# A minibinder against a Mesorhizobium DUF982 protein

The target is a DUF982 domain-containing protein from an unclassified Mesorhizobium, possibly a single domain of it: MSLHWFSPPVPIKVRVGLTLNVSNVEAAGAELLRFTKKGKHWRRAVECVVAFGEGQASVADVRRTFRLAAKEEGVLMPEEVS

The starting binder has 84 residues: MIEIMRKLLGDEIFEKVERAIRAAARSGESEAEITLRIMNEFPPEFERAAEENGVSESTFYKMLRAVVREIVAEEKELQGEENN

Predicted structure:
Amino acid sequence: MSLHWFSPPVPIKVRVGLTLNVSNVEAAGAELLRFTKKGKHWRRAVECVVAFGEGQASVADVRRTFRLAAKEEGVLMPEEVS
Amino acid sequence: MIEIMRKLLGDEIFEKVERAIRAAARSGESEAEITLRIMNEFPPEFERAAEENGVSESTFYKMLRAVVREIVAEEKELQGEENN
Repeated sequence: MSLHWFSPPVPIKVRVGLTLNVSNVEAAGAELLRFTKKGKHWRRAVECVVAFGEGQASVADVRRTFRLAAKEEGVLMPEEVS
Repeated sequence: MIEIMRKLLGDEIFEKVERAIRAAARSGESEAEITLRIMNEFPPEFERAAEENGVSESTFYKMLRAVVREIVAEEKELQGEENN
């Protein structure tokens, strides 16, 4: 069994002073269900995770769309600034 | 595809999955959002069912999406008929 790893991980803020490095497709899926904005980038990321499970999208596709969804949610952390 | 998935998961687990799908559909969640939610809620049961029946992970998720699509379409049709 394998997890589908991001390279590099996507850092998100879970609360003041705490960053979670989202490192795989399954973790990204779990975090998407917790997001509140649910805008266009969130919808694309959700669709991408599902497509990935069906073998129709790559890990890189999920990472890219998840990063945009995290930015839309306002939780995306730059590694250099956090 | 509903009947096939029910046989793979067993009646007890499938009824829980079906109930969750219908509830999410009634609250207006999209097919993709519902699929992701179900994937996230039942992973051990899904892994066991696929392994025991020799179904690849990607095939199992295709089957799940198809079941979600069928139930969502049914719920939307019923809601449209009753609300209009």

The target site is largely helical. It offers nonpolar surface at Gly29, Ala30, Leu32, Leu33, Trp42, Val46, Val49, Val50 and Gly53, and charges at Glu47, Glu54 and the loop residue Lys38. The binder meets it with helices 3 and 4. All structures and binding effects described here are computed, not measured. Each round mutates the baseline, the best design so far.

## Round 1: E31N, N40V, R69S

Under E31N, N40V and R69S, predicted binding is better. Only position 40, in helix 3, holds a steady contact. Asn40 lay against the target's Ala30 and Leu33, and valine also reaches Gly29. A nonpolar side chain plausibly suits this patch better than an amide, though its contribution is not isolated. Binder Ala32 stops packing against target Glu47. All three mutations enter the baseline.

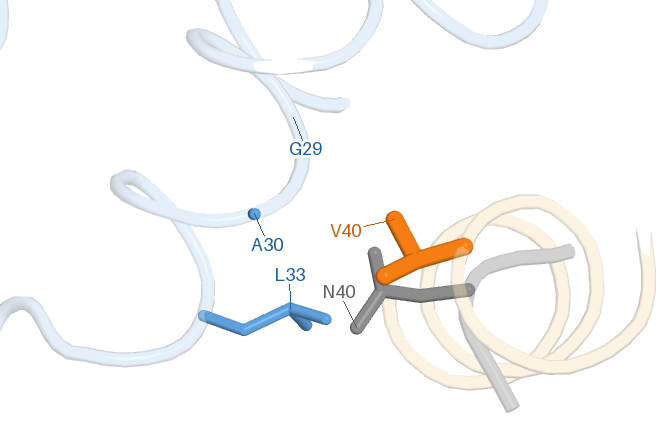
N40V beside target Gly29, Ala30 and Leu33, with the old side chain gray, the new one orange and target residues blue. The close-ups each come from a single predicted structure, whose polar contacts are dashed; only those that persist from model to model count as bonds in the text.

## Round 2: D11P, S30G, Y61A

D11P, S30G and Y61A leave the modelled hold about the same. Positions 11 and 30 lie off the interface. In helix 4, Tyr61 rested on target Gly53, and alanine touches both Gly53 and Glu54. Binder Ala32 regains target Glu47 while binder Met39 loses target Val50, changes that may offset each other. The baseline stands.

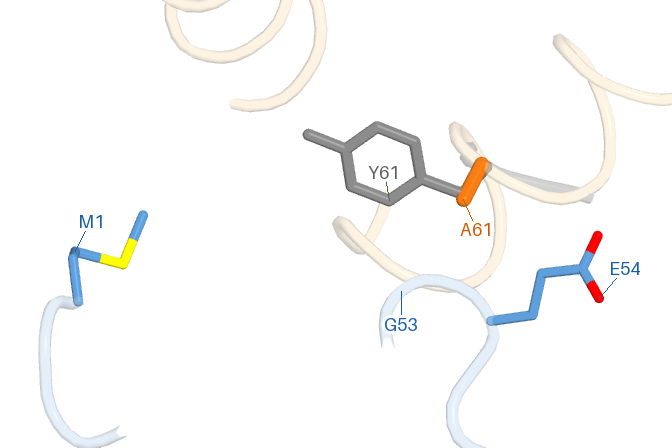
Y61A with target Met1, Gly53 and Glu54.

## Round 3: E33Y, L36F, E57V

In this binder, E33Y, L36F and E57V sharply reduce predicted binding, leaving no reliable docked structure. In the baseline, Glu33 forms a salt bridge with target Lys38 and leans on Trp42, while Leu36 nestles among the target's Gly29, Leu32, Leu33, Val46 and Val49. Glu57 only grazes target Gly53. Tyrosine cannot supply the charge and phenylalanine may crowd the site, so either could be responsible.

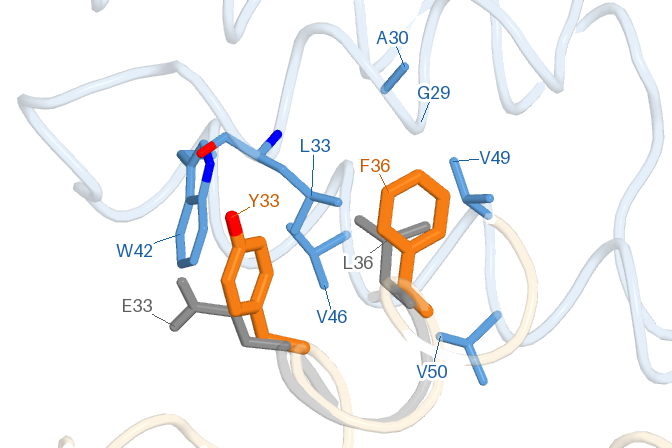
L36F and E33Y laid onto the earlier pose, with target residues including Leu33, Trp42 and Val46.

## Round 4: A50I, V72A

With A50I and V72A, computed binding improves. Neither position, in helices 3 and 4 respectively, touches the target steadily before or after, so contacts do not explain the gain. Both mutations are carried forward.

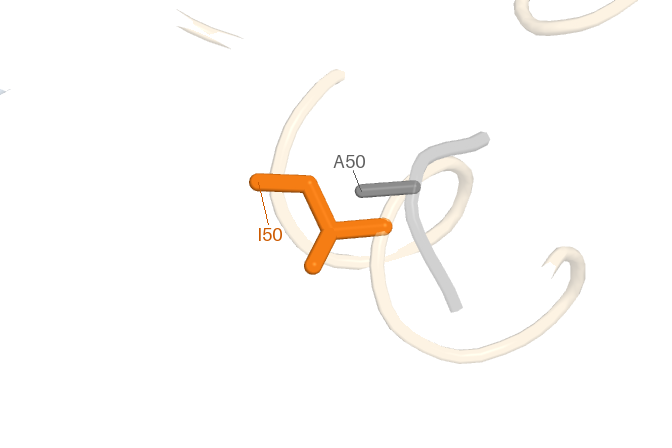
A50I, with no target residue near enough to draw.

## Round 5: E33D, R37D, E47N

E33D, R37D and E47N make the predicted hold far looser, and the binder's placement becomes uncertain. Aspartate keeps the charge of Glu33 but may be too short to reach target Lys38. Arg37 lay against target Leu33, and binder Glu47 against target Met1. Shortening all three helix 3 side chains at once obscures which matters most.

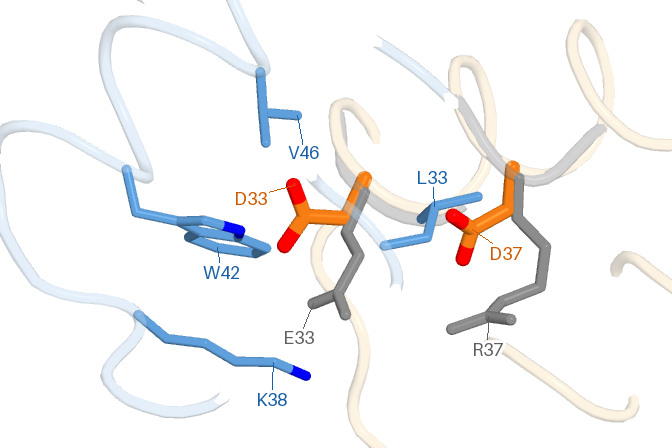
E33D and R37D laid onto the earlier pose, with target Leu33, Lys38, Trp42 and Val46.

## Round 6: L36F, E47D, E57D

L36F, E47D and E57D greatly reduce modelled binding, again without a dependable pose. The two acids, beside target Met1 and Gly53, shorten but keep their charge. Suspicion falls more on phenylalanine, whose rigid ring may not fit where Leu36 does.

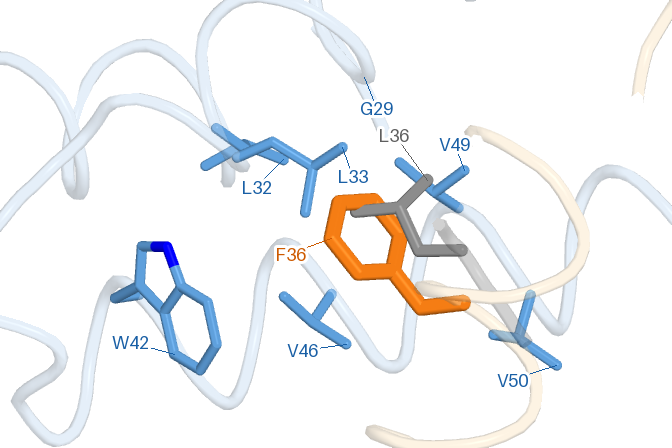
L36F among target residues including Leu32, Leu33, Val46 and Val49.

## Round 7: R37Y, E57S

Under R37Y and E57S, predicted binding is worse. Tyrosine lies against target Leu33 as arginine did, and serine skims target Gly53 as glutamate did. These unchanged contacts do not account for the loss.

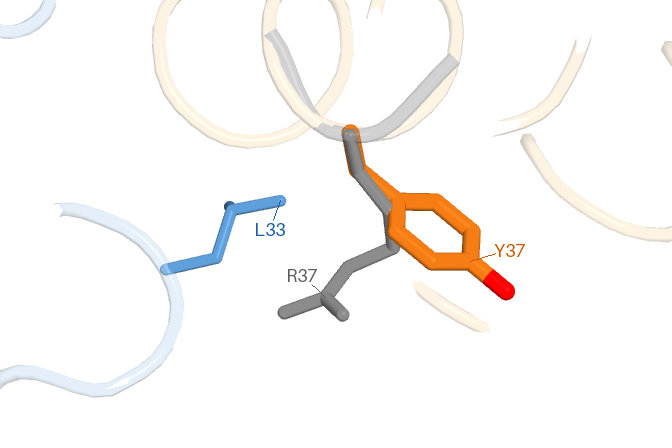
R37Y beside target Leu33.

## Round 8: A32V, E33Q, V40A

A32V, E33Q and V40A loosen the computed hold greatly, and no trustworthy pose emerges. Ala32 sat just within reach of the target's Val46, Glu47 and Val50, and valine adds bulk there. Gln33 keeps glutamate's shape without the charge that pairs with target Lys38, and Ala40 offers less surface to target Leu33. Each could contribute.

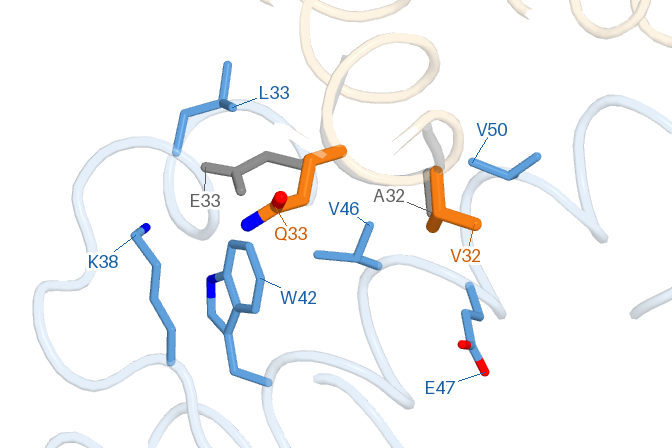
E33Q and A32V with target residues including Lys38, Trp42, Glu47 and Val50.

## Round 9: I2V, Y61A, I71L

I2V, Y61A and I71L reduce predicted binding. Positions 2 and 71 have no lasting target contact. Ala61 again touches target Gly53 and Glu54, and binder Met39 again leaves target Val50. Since round 2 tolerated Y61A, losing the ring need not be the whole explanation.

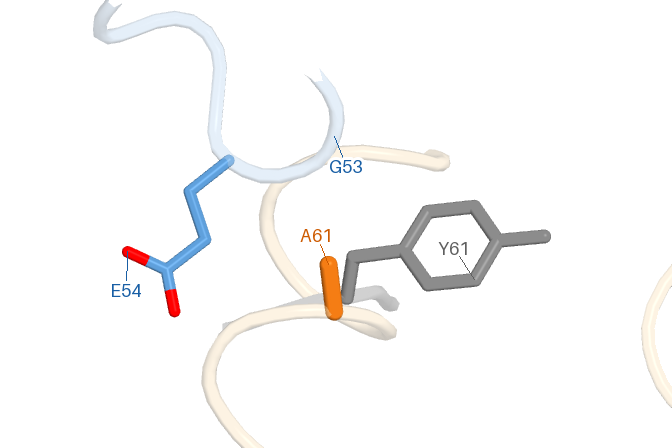
Y61A with target Gly53 and Glu54.

## Round 10: E33K, V40I, K62R

With E33K, V40I and K62R, modelled binding is far worse and the docking unreliable. Lysine puts a positive charge where Glu33 paired with target Lys38, making repulsion a likely cause. The other mutations look milder, enlarging the side chains that faced target Leu33 and Glu54, but cannot be judged separately.

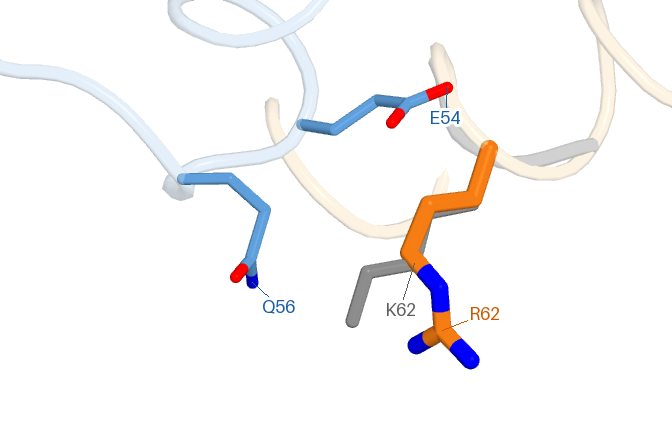
K62R laid onto the earlier pose, with target Glu54 and Gln56.

## Round 11: R37K, V40A, K62S

The predicted hold is much looser after R37K, V40A and K62S. Lys37 keeps the contact with target Leu33, but Ala40 scarcely reaches that residue and loses Gly29 and Ala30. Ser62 only brushes target Glu54, against which lysine packed, and binder Leu36 loses target Leu32. Thinner packing in both helices probably explains the decline.

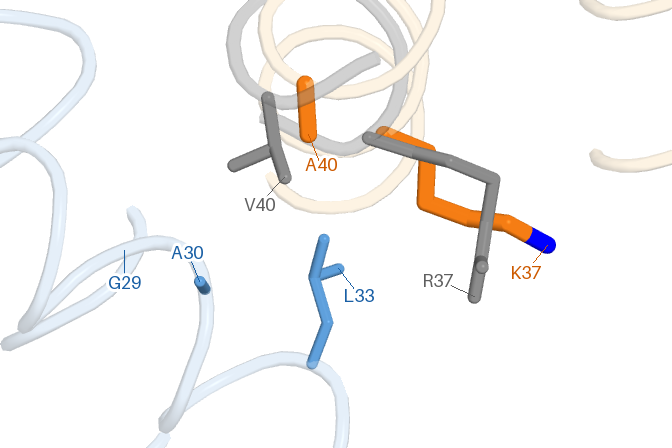
V40A and R37K with target Gly29, Ala30 and Leu33.

## Round 12: A32E, R37K, R65T

A32E, R37K and R65T strongly reduce computed binding. Arg65, in helix 4, lay across target Val50 and formed a salt bridge with Glu54. Threonine keeps packing and a hydrogen bond with Glu54 alone. Lys37 still meets target Leu33. Glu32 presses against target Glu47, and the binder's own Glu47 nears target Glu26. Together these suggest a poorer charge match.

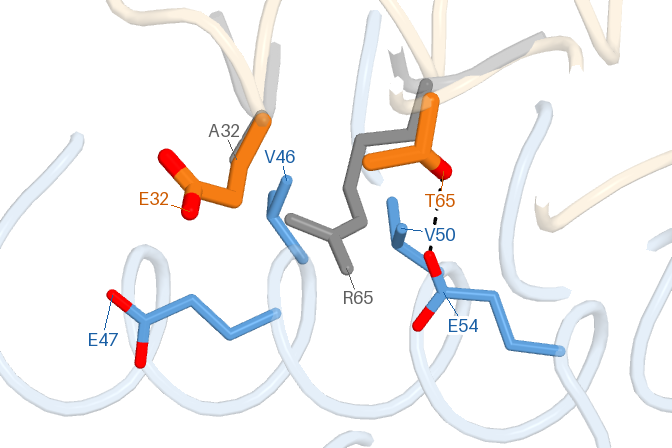
R65T and A32E with target Val46, Glu47, Val50 and Glu54.

## Round 13: L36F, P43A, S58Y

Under L36F, P43A and S58Y, predicted binding is far worse. Phe36 keeps leucine's partners, Tyr58 adds target Gly55 to serine's contact with Glu54, and position 43 stays off the interface. However, the salt bridge from binder Glu33 to target Lys38 disappears. The added bulk may shift the binder enough to break it.

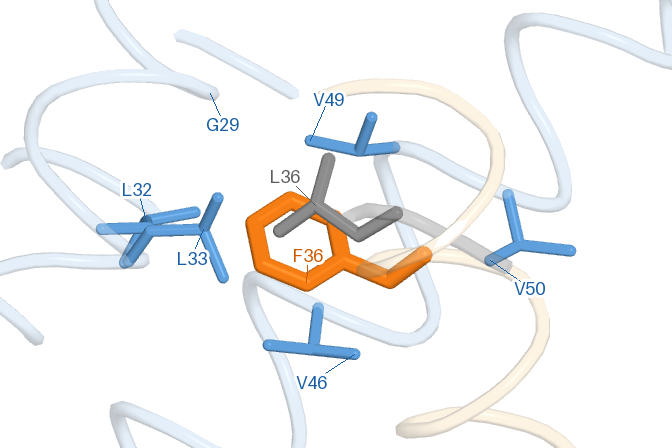
L36F with target Gly29, Leu32, Leu33, Val46, Val49 and Val50.

## Round 14: M39I, R65D

M39I and R65D loosen the modelled hold. Isoleucine fails to reach target Val50 as the longer methionine did. Asp65 also gives up Val50, and replaces the salt bridge to target Glu54 with a meeting of like charges. Both changes plausibly cost something.

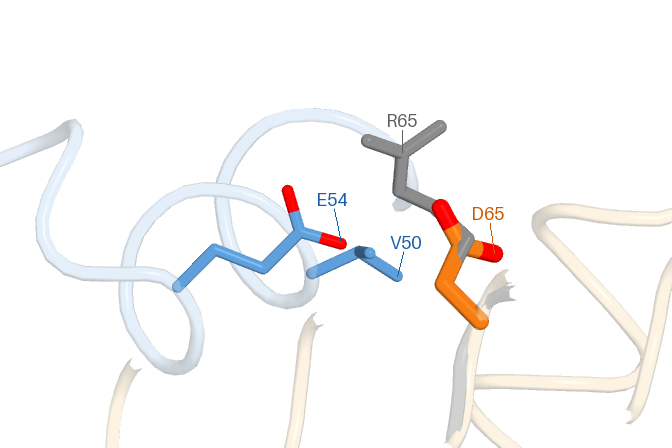
R65D with target Val50 and Glu54.

## Round 15: E47A, E51R, E57S

E47A, E51R and E57S boost predicted binding. Ala47 gives up the contact with target Met1, position 51 has no steady partner before or after, and Ser57 still grazes target Gly53. No contact is gained, but shedding three acids may ease repulsion from the target's glutamates. The presence of E57S here also points to R37Y as the likelier liability in round 7. All three mutations join the baseline.

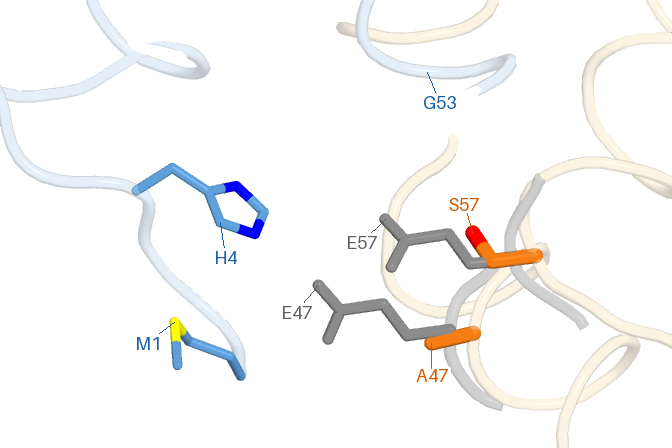
E57S and E47A with target Met1, His4 and Gly53.

## Round 16: D11P, K16R, Y61A

With D11P, K16R and Y61A, computed binding is worse. The two helix 2 positions lie away from the target. Ala61 once more touches target Gly53 and Glu54 while binder Met39 loses target Val50. Binder Arg37 also approaches target Lys38, a possible source of repulsion. The baseline is kept.

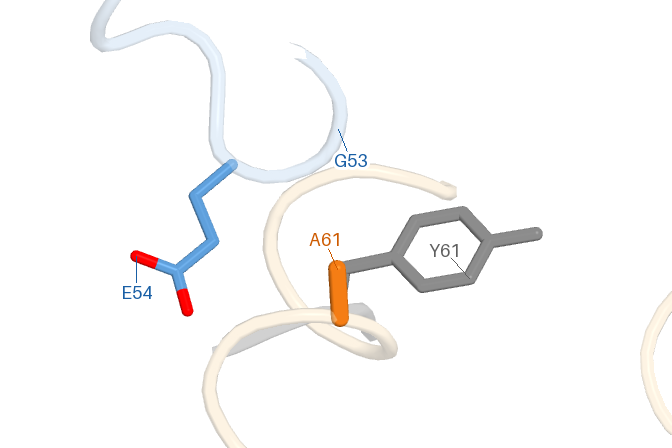
Y61A beside target Gly53 and Glu54.

## The final design

The best design is that of round 15: MIEIMRKLLGDEIFEKVERAIRAAARSGESNAEITLRIMVEFPPEFARAIRENGVSSSTFYKMLRAVVSEIAAEEKELQGEENN

It carries E31N, N40V, E47A, A50I, E51R, E57S, R69S and V72A. Its predicted binding is far better than the starting design's, and its interface is modelled with confidence.

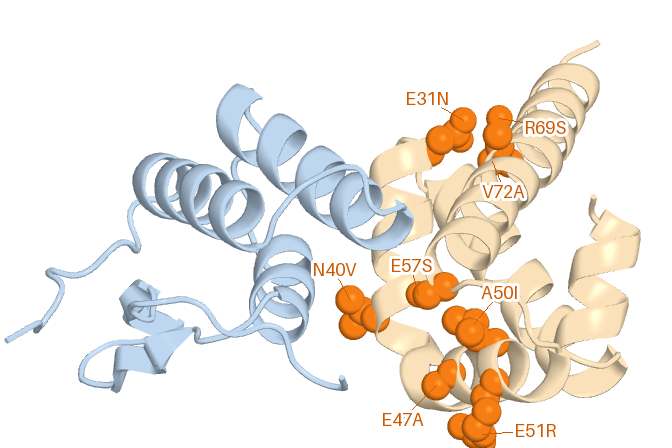
The final complex, with the target pale blue, the binder pale orange and side chains changed from the start as orange spheres.

## What the target wants

No mutation was tested alone, so these preferences are inferences. In binder helix 3, the predictions favor leucine at 36 amid the target's nonpolar residues, valine at 40 against Ala30 and Leu33, and Thr35 and Met39 over Val50. They favor glutamate at 33 to pair with target Lys38, arginine at 37 along target Leu33, and a small residue at 32.

In helix 4, they favor Ser58 and the long, positive Lys62 and Arg65 around target Glu54, with tyrosine at 61 over Gly53. Fewer acids around the rim also appear helpful.

The predictions argue against phenylalanine at 36, alanine at 40, an acid at 32 or 65, and replacing Glu33: every variant with one of these changes fares worse than its baseline.